Point mutations in a minibinder against a YbjN domain-containing protein

The binder covers a surface of the target, a YbjN domain-containing protein, that is formed by a helical stretch near its C-terminus, two nearby loops and a small part of a strand. Aliphatic side chains alternate with polar and charged ones along the helix, and the loops offer further charges and exposed backbone. The starting design is an 82-residue minibinder that meets this surface mainly with its first helix, three strands and a loop. All structures and effects on binding described here are computed predictions, not measurements.

Target sequence: MSRGEPAPVRTSAAEIARFFRRYGWSFERLEGDTFRTGFRGKNAAFVALVRVTRHWVVFTVNPLLKAPDAGFGAATLRALAVANQHANLAKLGIDDDGDAFINVELPAEGFAFSHFVAALGALAHFADTLVVPLLQAQIVDDRRL

Starting binder sequence: MTPEERRRRFEELRAEARELREAHPDILFGAIRGWDGEPVVAVVVTEPDGEVFPVLLPLEQLAELRGMTREEAVEAARAYPQ

Predicted starting complex, target first:
């Protein structure tokens, strides 16, 4: 029996650009393997980045929430953790600057148009729906000051 | 804006939010940083059907809400362009 299964093809920035055009969404190619796009949800407008690395295609809204100078309070931190329970495919977290993000990370190997559509759709949907309980939590934390 | 200027702006927004909360106790008002980093007040309204909508308002727009009825304030917040 041969070892005949070919190595999975890694996607590339050129392929991601083709996916954007095929999907019909506006984008701007940035330096390196990064794309800027955006979407308007029911509750807010968002800027998203799509980045191709050796191992990952990463779809990100950052910031999803801008942190106050002292950092997020307890209600907001709890709401971020709870929101993760409700997000499909996407995850929320806090970056090195203390701001909140939401992203989808998928393997670059075997990355197909269906994955592009699912990732961008999940990011857009959950950024918009989850921003509401997160803003409510920020108000709770602000009222304690 | 410097951190000190931002701190003073937040104090102003919190004072206004307190006045608005007294006038409209069933609406949520809180000072936060908007997506551009500038201090704003988040206004979160729960509709009768349970749907919740948020709006981020600068201080100038909040001053207009002070003299309004609850119904007028909700309509003005909903109409504010985001």
């Amino acid at each position: 029996m041969s070892r005949g299964e070919p190595a999975p093809v890694r996607t590339s920035a050129a392929e991601i650009a083709r996916f954007f055009r095929r999907y019909g969404w506006s984008f701007e190619r940035l330096e390196g393997d990064t794309f800027r796009t955006g979407f308007r949800g029911k509750n807010a407008a968002f800027v998203a980045l799509v980045r191709v690395t050796r191992h990952w295609v990463v779809f990100t809204v950052n910031p999803l929430l801008k942190a106050p100078d002292a950092g997020f309070g307890a209600a907001t931190l709890r709401a971020l953790a709870v929101a993760n329970q409700h997000a499909n495919l996407a995850k929320l977290g806090i970056d090195d600057d203390g701001d909140a993000f939401i992203n989808v990370e998928l393997p670059a190997e075997g990355f197909a148009f269906s994955h592009f559509v699912a990732a961008l759709g999940a990011l857009a949907h959950f950024a918009d729906t989850l921003v509401v309980p997160l803003l409510q939590a920020q108000i709770v934390d602000d009222r304690r000051l | 804006m410097t951190p000190e200027e931002r701190r003073r702006r937040f104090e102003e927004l919190r004072a206004e939010a307190r006045e608005l909360r007294e006038a409209h106790p069933d609406i949520l008002f809180g000072a936060i940083r908007g997506w551009d980093g500038e201090p704003v007040v988040a206004v979160v309204v729960t509709e009768p059907d349970g749907e919740v909508f948020p709006v981020l308002l600068p201080l100038e727009q909040l001053a207009e809400l002070r003299g309004m009825t609850r119904e007028e304030a909700v309509e003005a917040a909903r109409a504010y362009p985001q």

Each round makes one mutation in the baseline, which is the best design so far. The first is A42M, on the binder's second strand, where alanine rests against target Ile139. With A42M introduced, binding is predicted to weaken sharply, and the mutation is dropped. The variant cannot be placed on the target with confidence, so its contacts are unknown. A likely explanation is that the strand lies too close to Ile139 to accommodate a long methionine side chain.

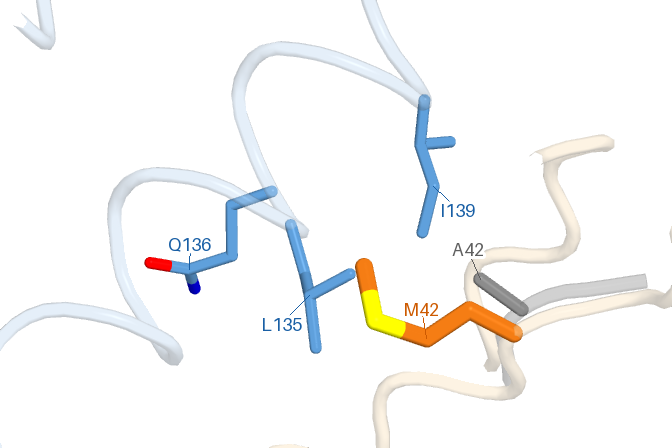
A42M is laid onto the baseline pose, with the old side chain in gray, the new one in orange and target Leu135, Gln136 and Ile139 in blue. Here and below, any dashes link polar atoms that lie close in one sampled model; the description keeps to bonds found in a majority of the models.

L28F changes a leucine on the binder's first strand that also lies against target Ile139. Versus the baseline, L28F is predicted to bind far worse, and leucine stays. No reliable bound arrangement emerges. Phenylalanine preserves the hydrophobic character of the site, so the trouble may be the size and rigidity of its ring.

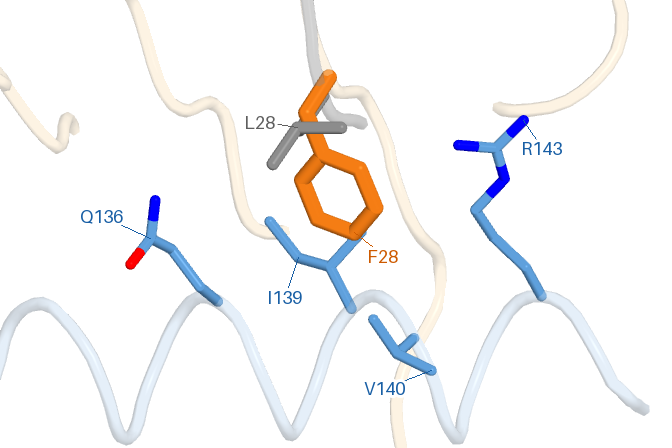
L28F is superimposed on the baseline pose beside target Gln136, Ile139, Val140 and Arg143.

In the binder's first helix, R21V replaces an arginine that leans on target Arg143, an arrangement that puts two positive charges close together. Put simply, R21V is expected to make the binder stick much less tightly, and it is discarded. The modelled complex is too uncertain to read contacts from. Any relief of charge repulsion is apparently outweighed, perhaps because valine is too short to reach Arg143 and, being branched at its beta carbon, is less suited to a helix.

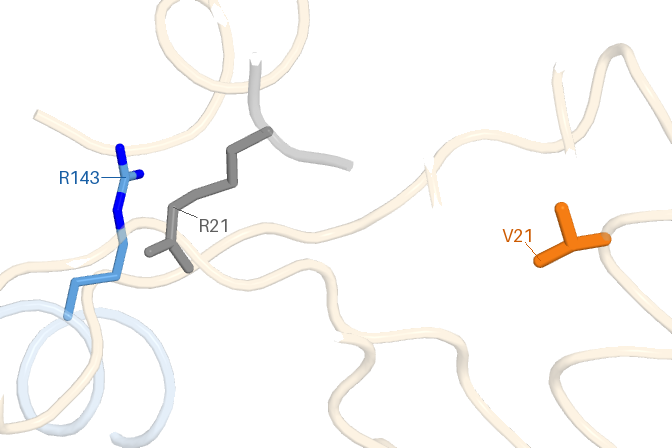
R21V is laid onto the baseline pose next to target Arg143.

V52A shortens a valine on the binder's third strand that packs against target Val132. With this mutation, predicted binding improves, and V52A enters the baseline. Binder Ala52 makes only glancing contact with target Asn43, Val132 and Gln136. No strong new interaction explains the gain, although the smaller side chain may let the strand settle more comfortably against the target.

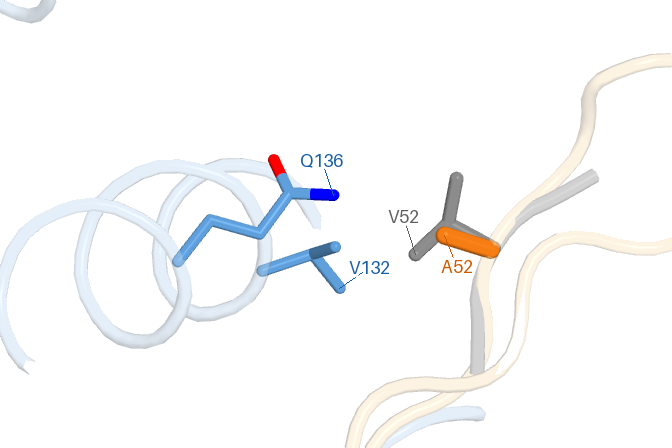
V52A is shown with target Val132 and Gln136.

G30I adds a branched side chain on the binder's first strand, where glycine only brushes target Ile139 and Asp142. Against the baseline, now carrying Ala52, G30I is computed to bind far worse and is not kept. The variant has no dependable position on the target. The neighbouring binder residue, Ala31, hydrogen-bonds to target Asp142 through its backbone, and a side chain at position 30 plausibly obstructs that close approach.

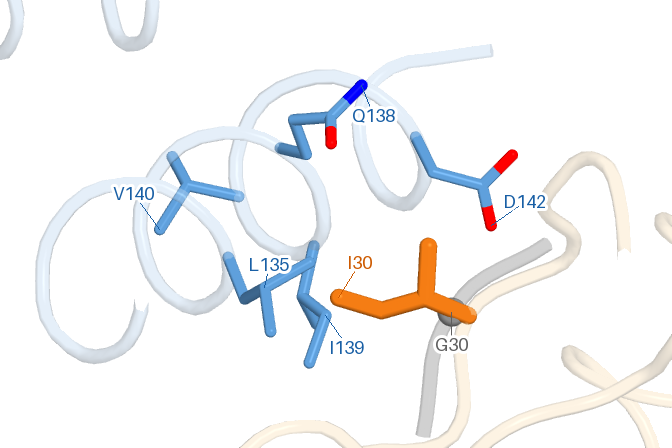
G30I is superimposed on the baseline pose among target Leu135, Gln138, Ile139, Val140 and Asp142.

R14N alters an arginine in the binder's first helix that forms a salt bridge with target Asp142. The prediction is a much looser hold on the target, so arginine remains. The binding geometry is again unresolved. Asparagine has neither the charge nor the reach of arginine, which suggests that the salt bridge helps to anchor this helix.

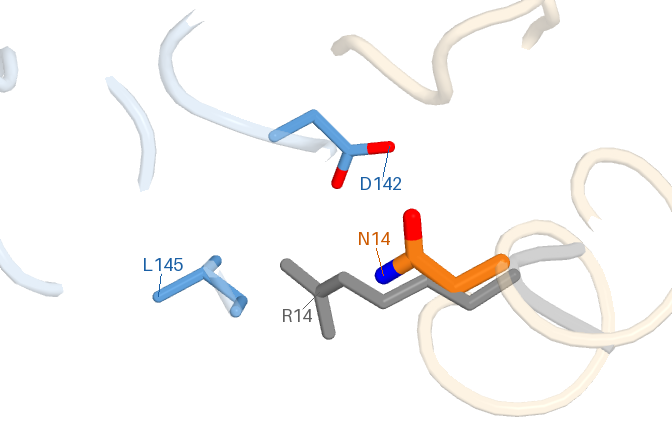
R14N is laid onto the baseline pose near target Asp142 and Leu145.

The next round makes F29L on the binder's first strand, where phenylalanine has only marginal contact with target Ile139 and Arg143. Once F29L is introduced, modelled binding weakens greatly, and the baseline is unchanged. Binder Leu29 forms a backbone hydrogen bond to target Arg143, so the contacts do not explain the loss. The aromatic ring may matter for the binder's own packing.

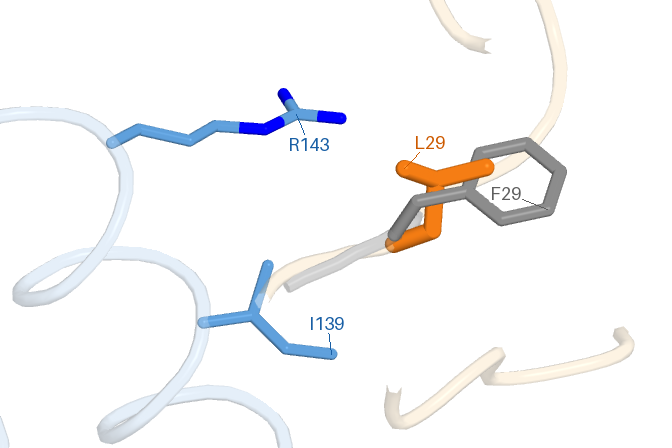
F29L is shown with target Ile139 and Arg143.

L28E places a negative charge on the first strand, at the binder leucine that rests on target Ile139. Versus the baseline, L28E is predicted to bind far better, and it is carried forward alongside V52A. Binder Glu28 still packs against Ile139 and adds a hydrogen bond to target Gln136. Glutamate probably suits this mixed patch because its flexible carbon stem covers the isoleucine while its tip accepts a hydrogen bond, a combination that neither leucine nor phenylalanine offers. The positive charge of nearby target Arg143 may also help.

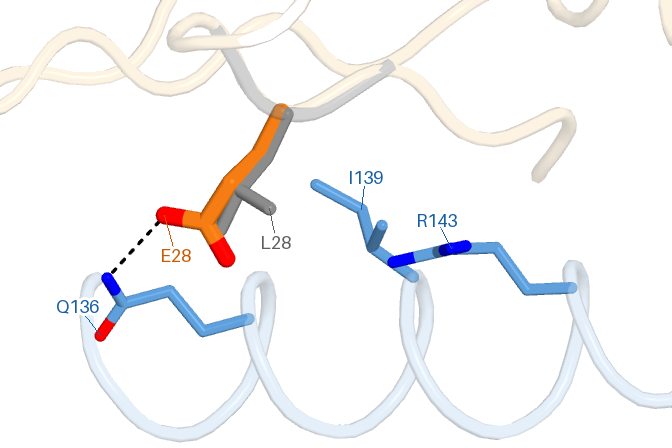
L28E is shown beside target Gln136, Ile139 and Arg143.

Q82E changes the binder's C-terminal glutamine, a loop residue that makes a backbone hydrogen bond to target Arg40 in the current baseline. In short, Q82E is expected to make the binder stick far less tightly, and it is set aside. Binder Glu82 loses the hydrogen bond and only grazes target Arg40, Ala44 and Ala45. An acid near an arginine might seem favorable, but no salt bridge forms, and the added charge may instead shift the end of the chain.

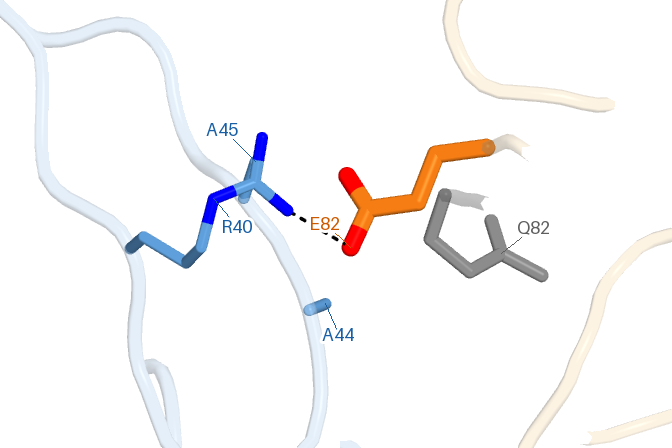
Q82E is shown with target Arg40, Ala44 and Ala45.

E28D removes one methylene from the binder glutamate that hydrogen-bonds to target Gln136 and lies against Ile139. With E28D in place, predicted binding falls steeply, so glutamate is retained. Binder Asp28 still touches Ile139 and gains a salt bridge with target Arg143, but the bond to Gln136 disappears, as does the one between binder Gln82 and target Arg40. Negative charge alone thus appears insufficient at this position, and the length needed to reach Gln136 probably counts for more.

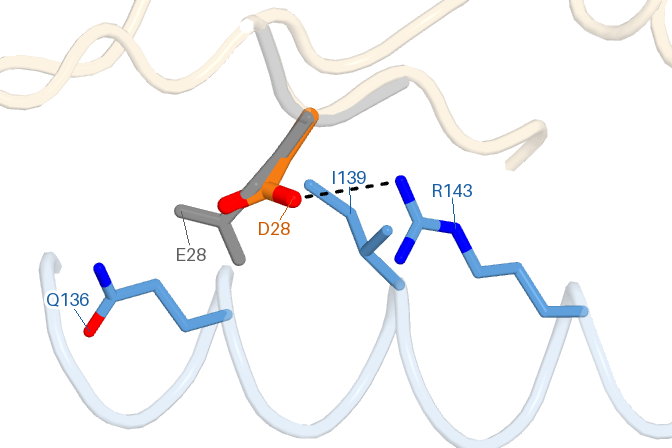
E28D is shown beside target Gln136, Ile139 and Arg143.

R21Y puts an aromatic ring in the binder's first helix, in place of the arginine that lies against the like-charged target Arg143. Compared with the baseline, R21Y is modelled to bind far worse and is dropped. Binder Tyr21 keeps contact with Arg143, but elsewhere binder Leu56 parts from target Leu135 and binder Gln82 loses its bond to target Arg40. These changes suggest a shift in how the binder sits. Both valine and tyrosine remove the like-charge pairing at a large cost, so arginine seems to contribute something that the contacts do not reveal.

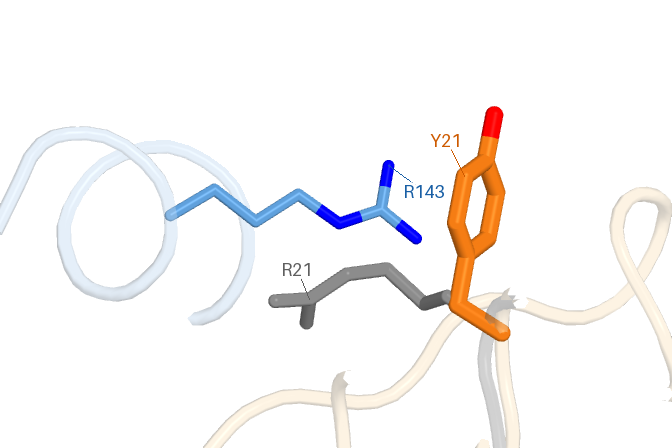
R21Y is shown next to target Arg143.

Q82M gives the binder a hydrophobic terminal residue in place of the glutamine with the backbone hydrogen bond to target Arg40. The binder is predicted to hold on much less tightly, and glutamine stays. Binder Met82 packs against target Ala44 and Leu135 and forms a backbone-to-backbone hydrogen bond with Ala45, while binder Trp35 gains a bond to the backbone of target Pro63. However, the Arg40 bond is gone, and binder Leu56 no longer packs against Leu135. Methionine may compete with Leu56 for that surface, and the new contacts apparently do not repay those lost.

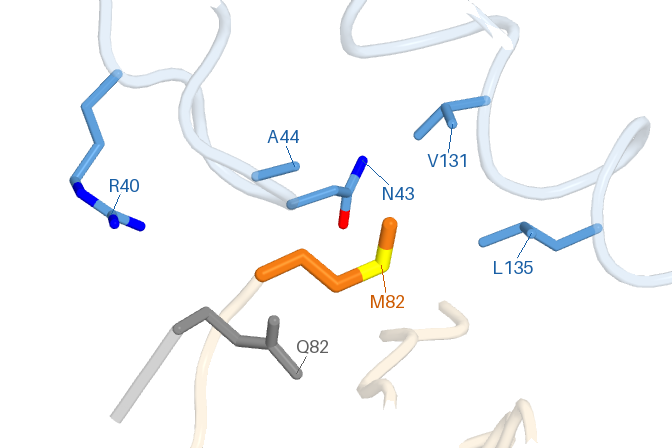
Q82M is shown among target Arg40, Asn43, Ala44, Val131 and Leu135.

On the binder's third strand, E51D shortens a glutamate that forms a salt bridge with target Lys42. If E51D is introduced, binding is expected to stay about the same, and the baseline keeps glutamate. Binder Asp51 makes the same salt bridge, presumably because the long, flexible lysine can meet either acid.

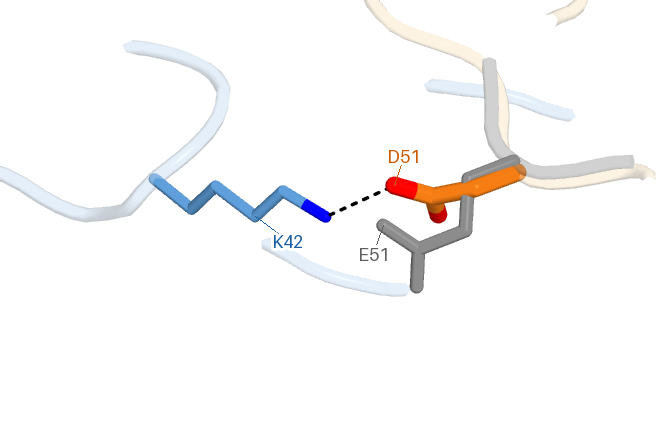
E51D is shown with target Lys42.

Further along that strand, L56Y enlarges the binder leucine that sits against target Leu135. Versus the baseline, L56Y is computed to bind far worse and is discarded. Binder Tyr56 still meets Leu135, but binder Ala42 loses its packing against target Ile139, and binder Gln82 its bond to target Arg40. The larger ring may act as a wedge that lifts other parts of the binder away.

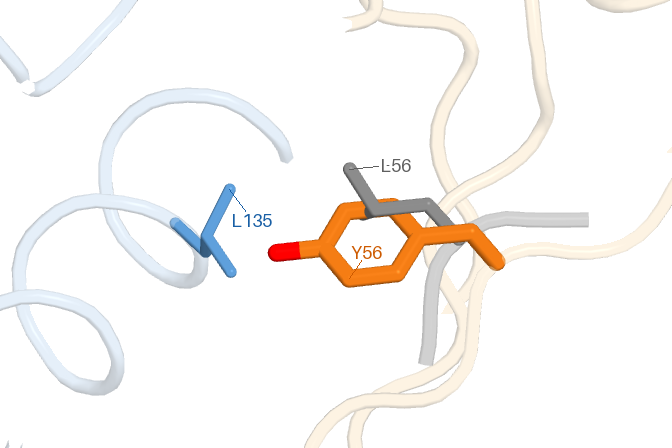
L56Y is shown against target Leu135.

A52G removes the methyl group of the third-strand binder alanine that lightly touches target Asn43, Val132 and Gln136. Put simply, A52G is predicted to loosen the binder's grip greatly, so alanine remains. Binder Gly52 still skims Asn43 and Val132 but no longer reaches Gln136. Alanine outperforms both valine and glycine, possibly because a methyl group fits the available space while glycine leaves a gap and makes the strand more flexible.

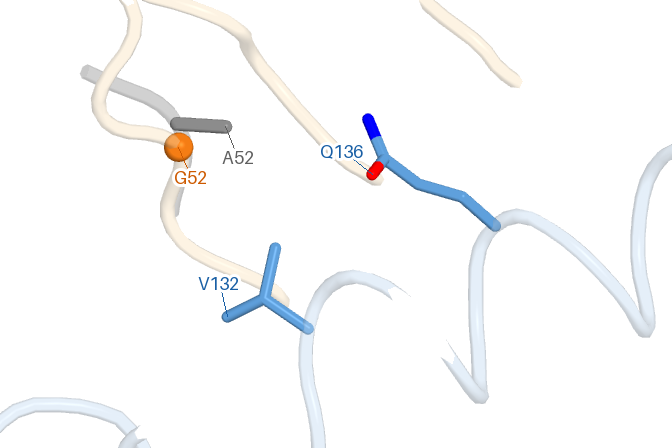
A52G is shown with target Val132 and Gln136.

G30A adds a single methyl group to the first-strand binder glycine that lies just within reach of target Ile139 and Asp142. With G30A introduced, computed binding weakens sharply, and glycine is kept. As with isoleucine, no trustworthy complex is obtained. Together the two results suggest that this position has no room for a side chain, or needs a backbone conformation that glycine adopts most easily.

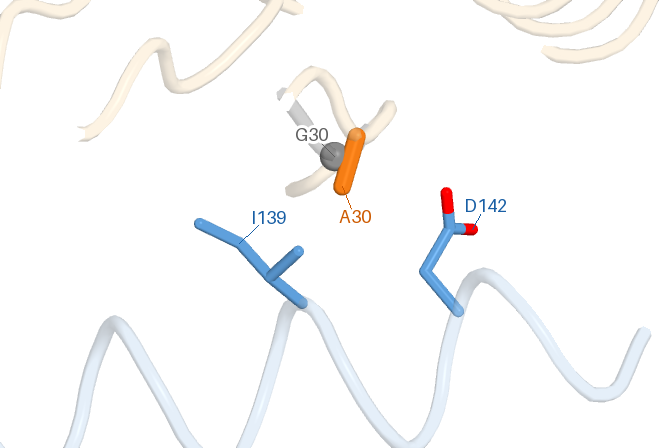
G30A is laid onto the baseline pose beside target Ile139 and Asp142.

E51S puts a small, neutral residue on the binder's third strand in place of the glutamate paired with target Lys42. Versus the baseline, E51S is predicted to bind about equally well, and it is not adopted. Binder Ser51 has no consistent contact with the target. Since glutamate, aspartate and serine perform alike, this salt bridge probably contributes little, as is common for charge pairs exposed to water.

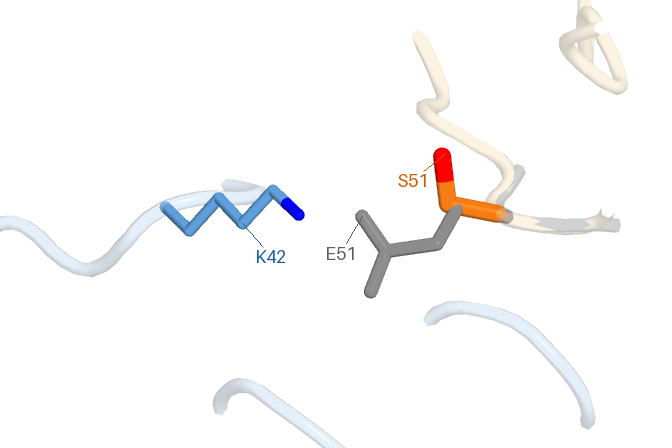
E51S is shown with target Lys42.

The best design overall is V52A+L28E. It is predicted to bind far better than the starting design, and its interface is modelled with confidence.

Final binder sequence: MTPEERRRRFEELRAEARELREAHPDIEFGAIRGWDGEPVVAVVVTEPDGEAFPVLLPLEQLAELRGMTREEAVEAARAYPQ

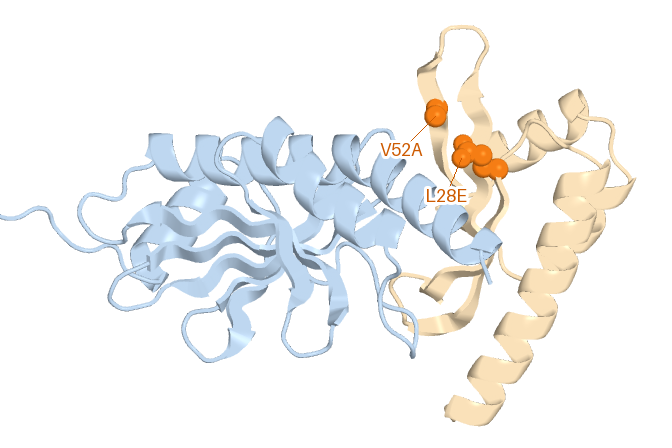
The final complex is shown with the target in pale blue, the binder in pale orange and the side chains introduced by V52A+L28E as orange spheres.

The predictions favor a binder whose strands fit closely against the target helix around Val132, Leu135 and Ile139. On the binder, this means glycine at position 30, alanine at 42 and 52, and leucine at 56. Position 28 is best served by glutamate, which both covers target Ile139 and reaches Gln136. The predictions also favor keeping binder Arg14 for its salt bridge to target Asp142, Gln82 for its backbone bond to target Arg40, and Arg21 and Phe29 for less evident reasons. Binder position 51 tolerates either acid or serine. Binder Arg6, Ala31, Ile32, Arg33, Trp35, Val44 and Pro54 complete the modelled interface, with both arginines pairing with target Asp69, but their preferences are untested.

The changes to avoid, by the same predictions, are added bulk on the strand face that meets the target helix, glycine at binder position 52, and a shorter acid at position 28. A new contact is not in itself a predicted gain on this surface, since several variants that add one fare far worse, some while losing contacts elsewhere in the interface.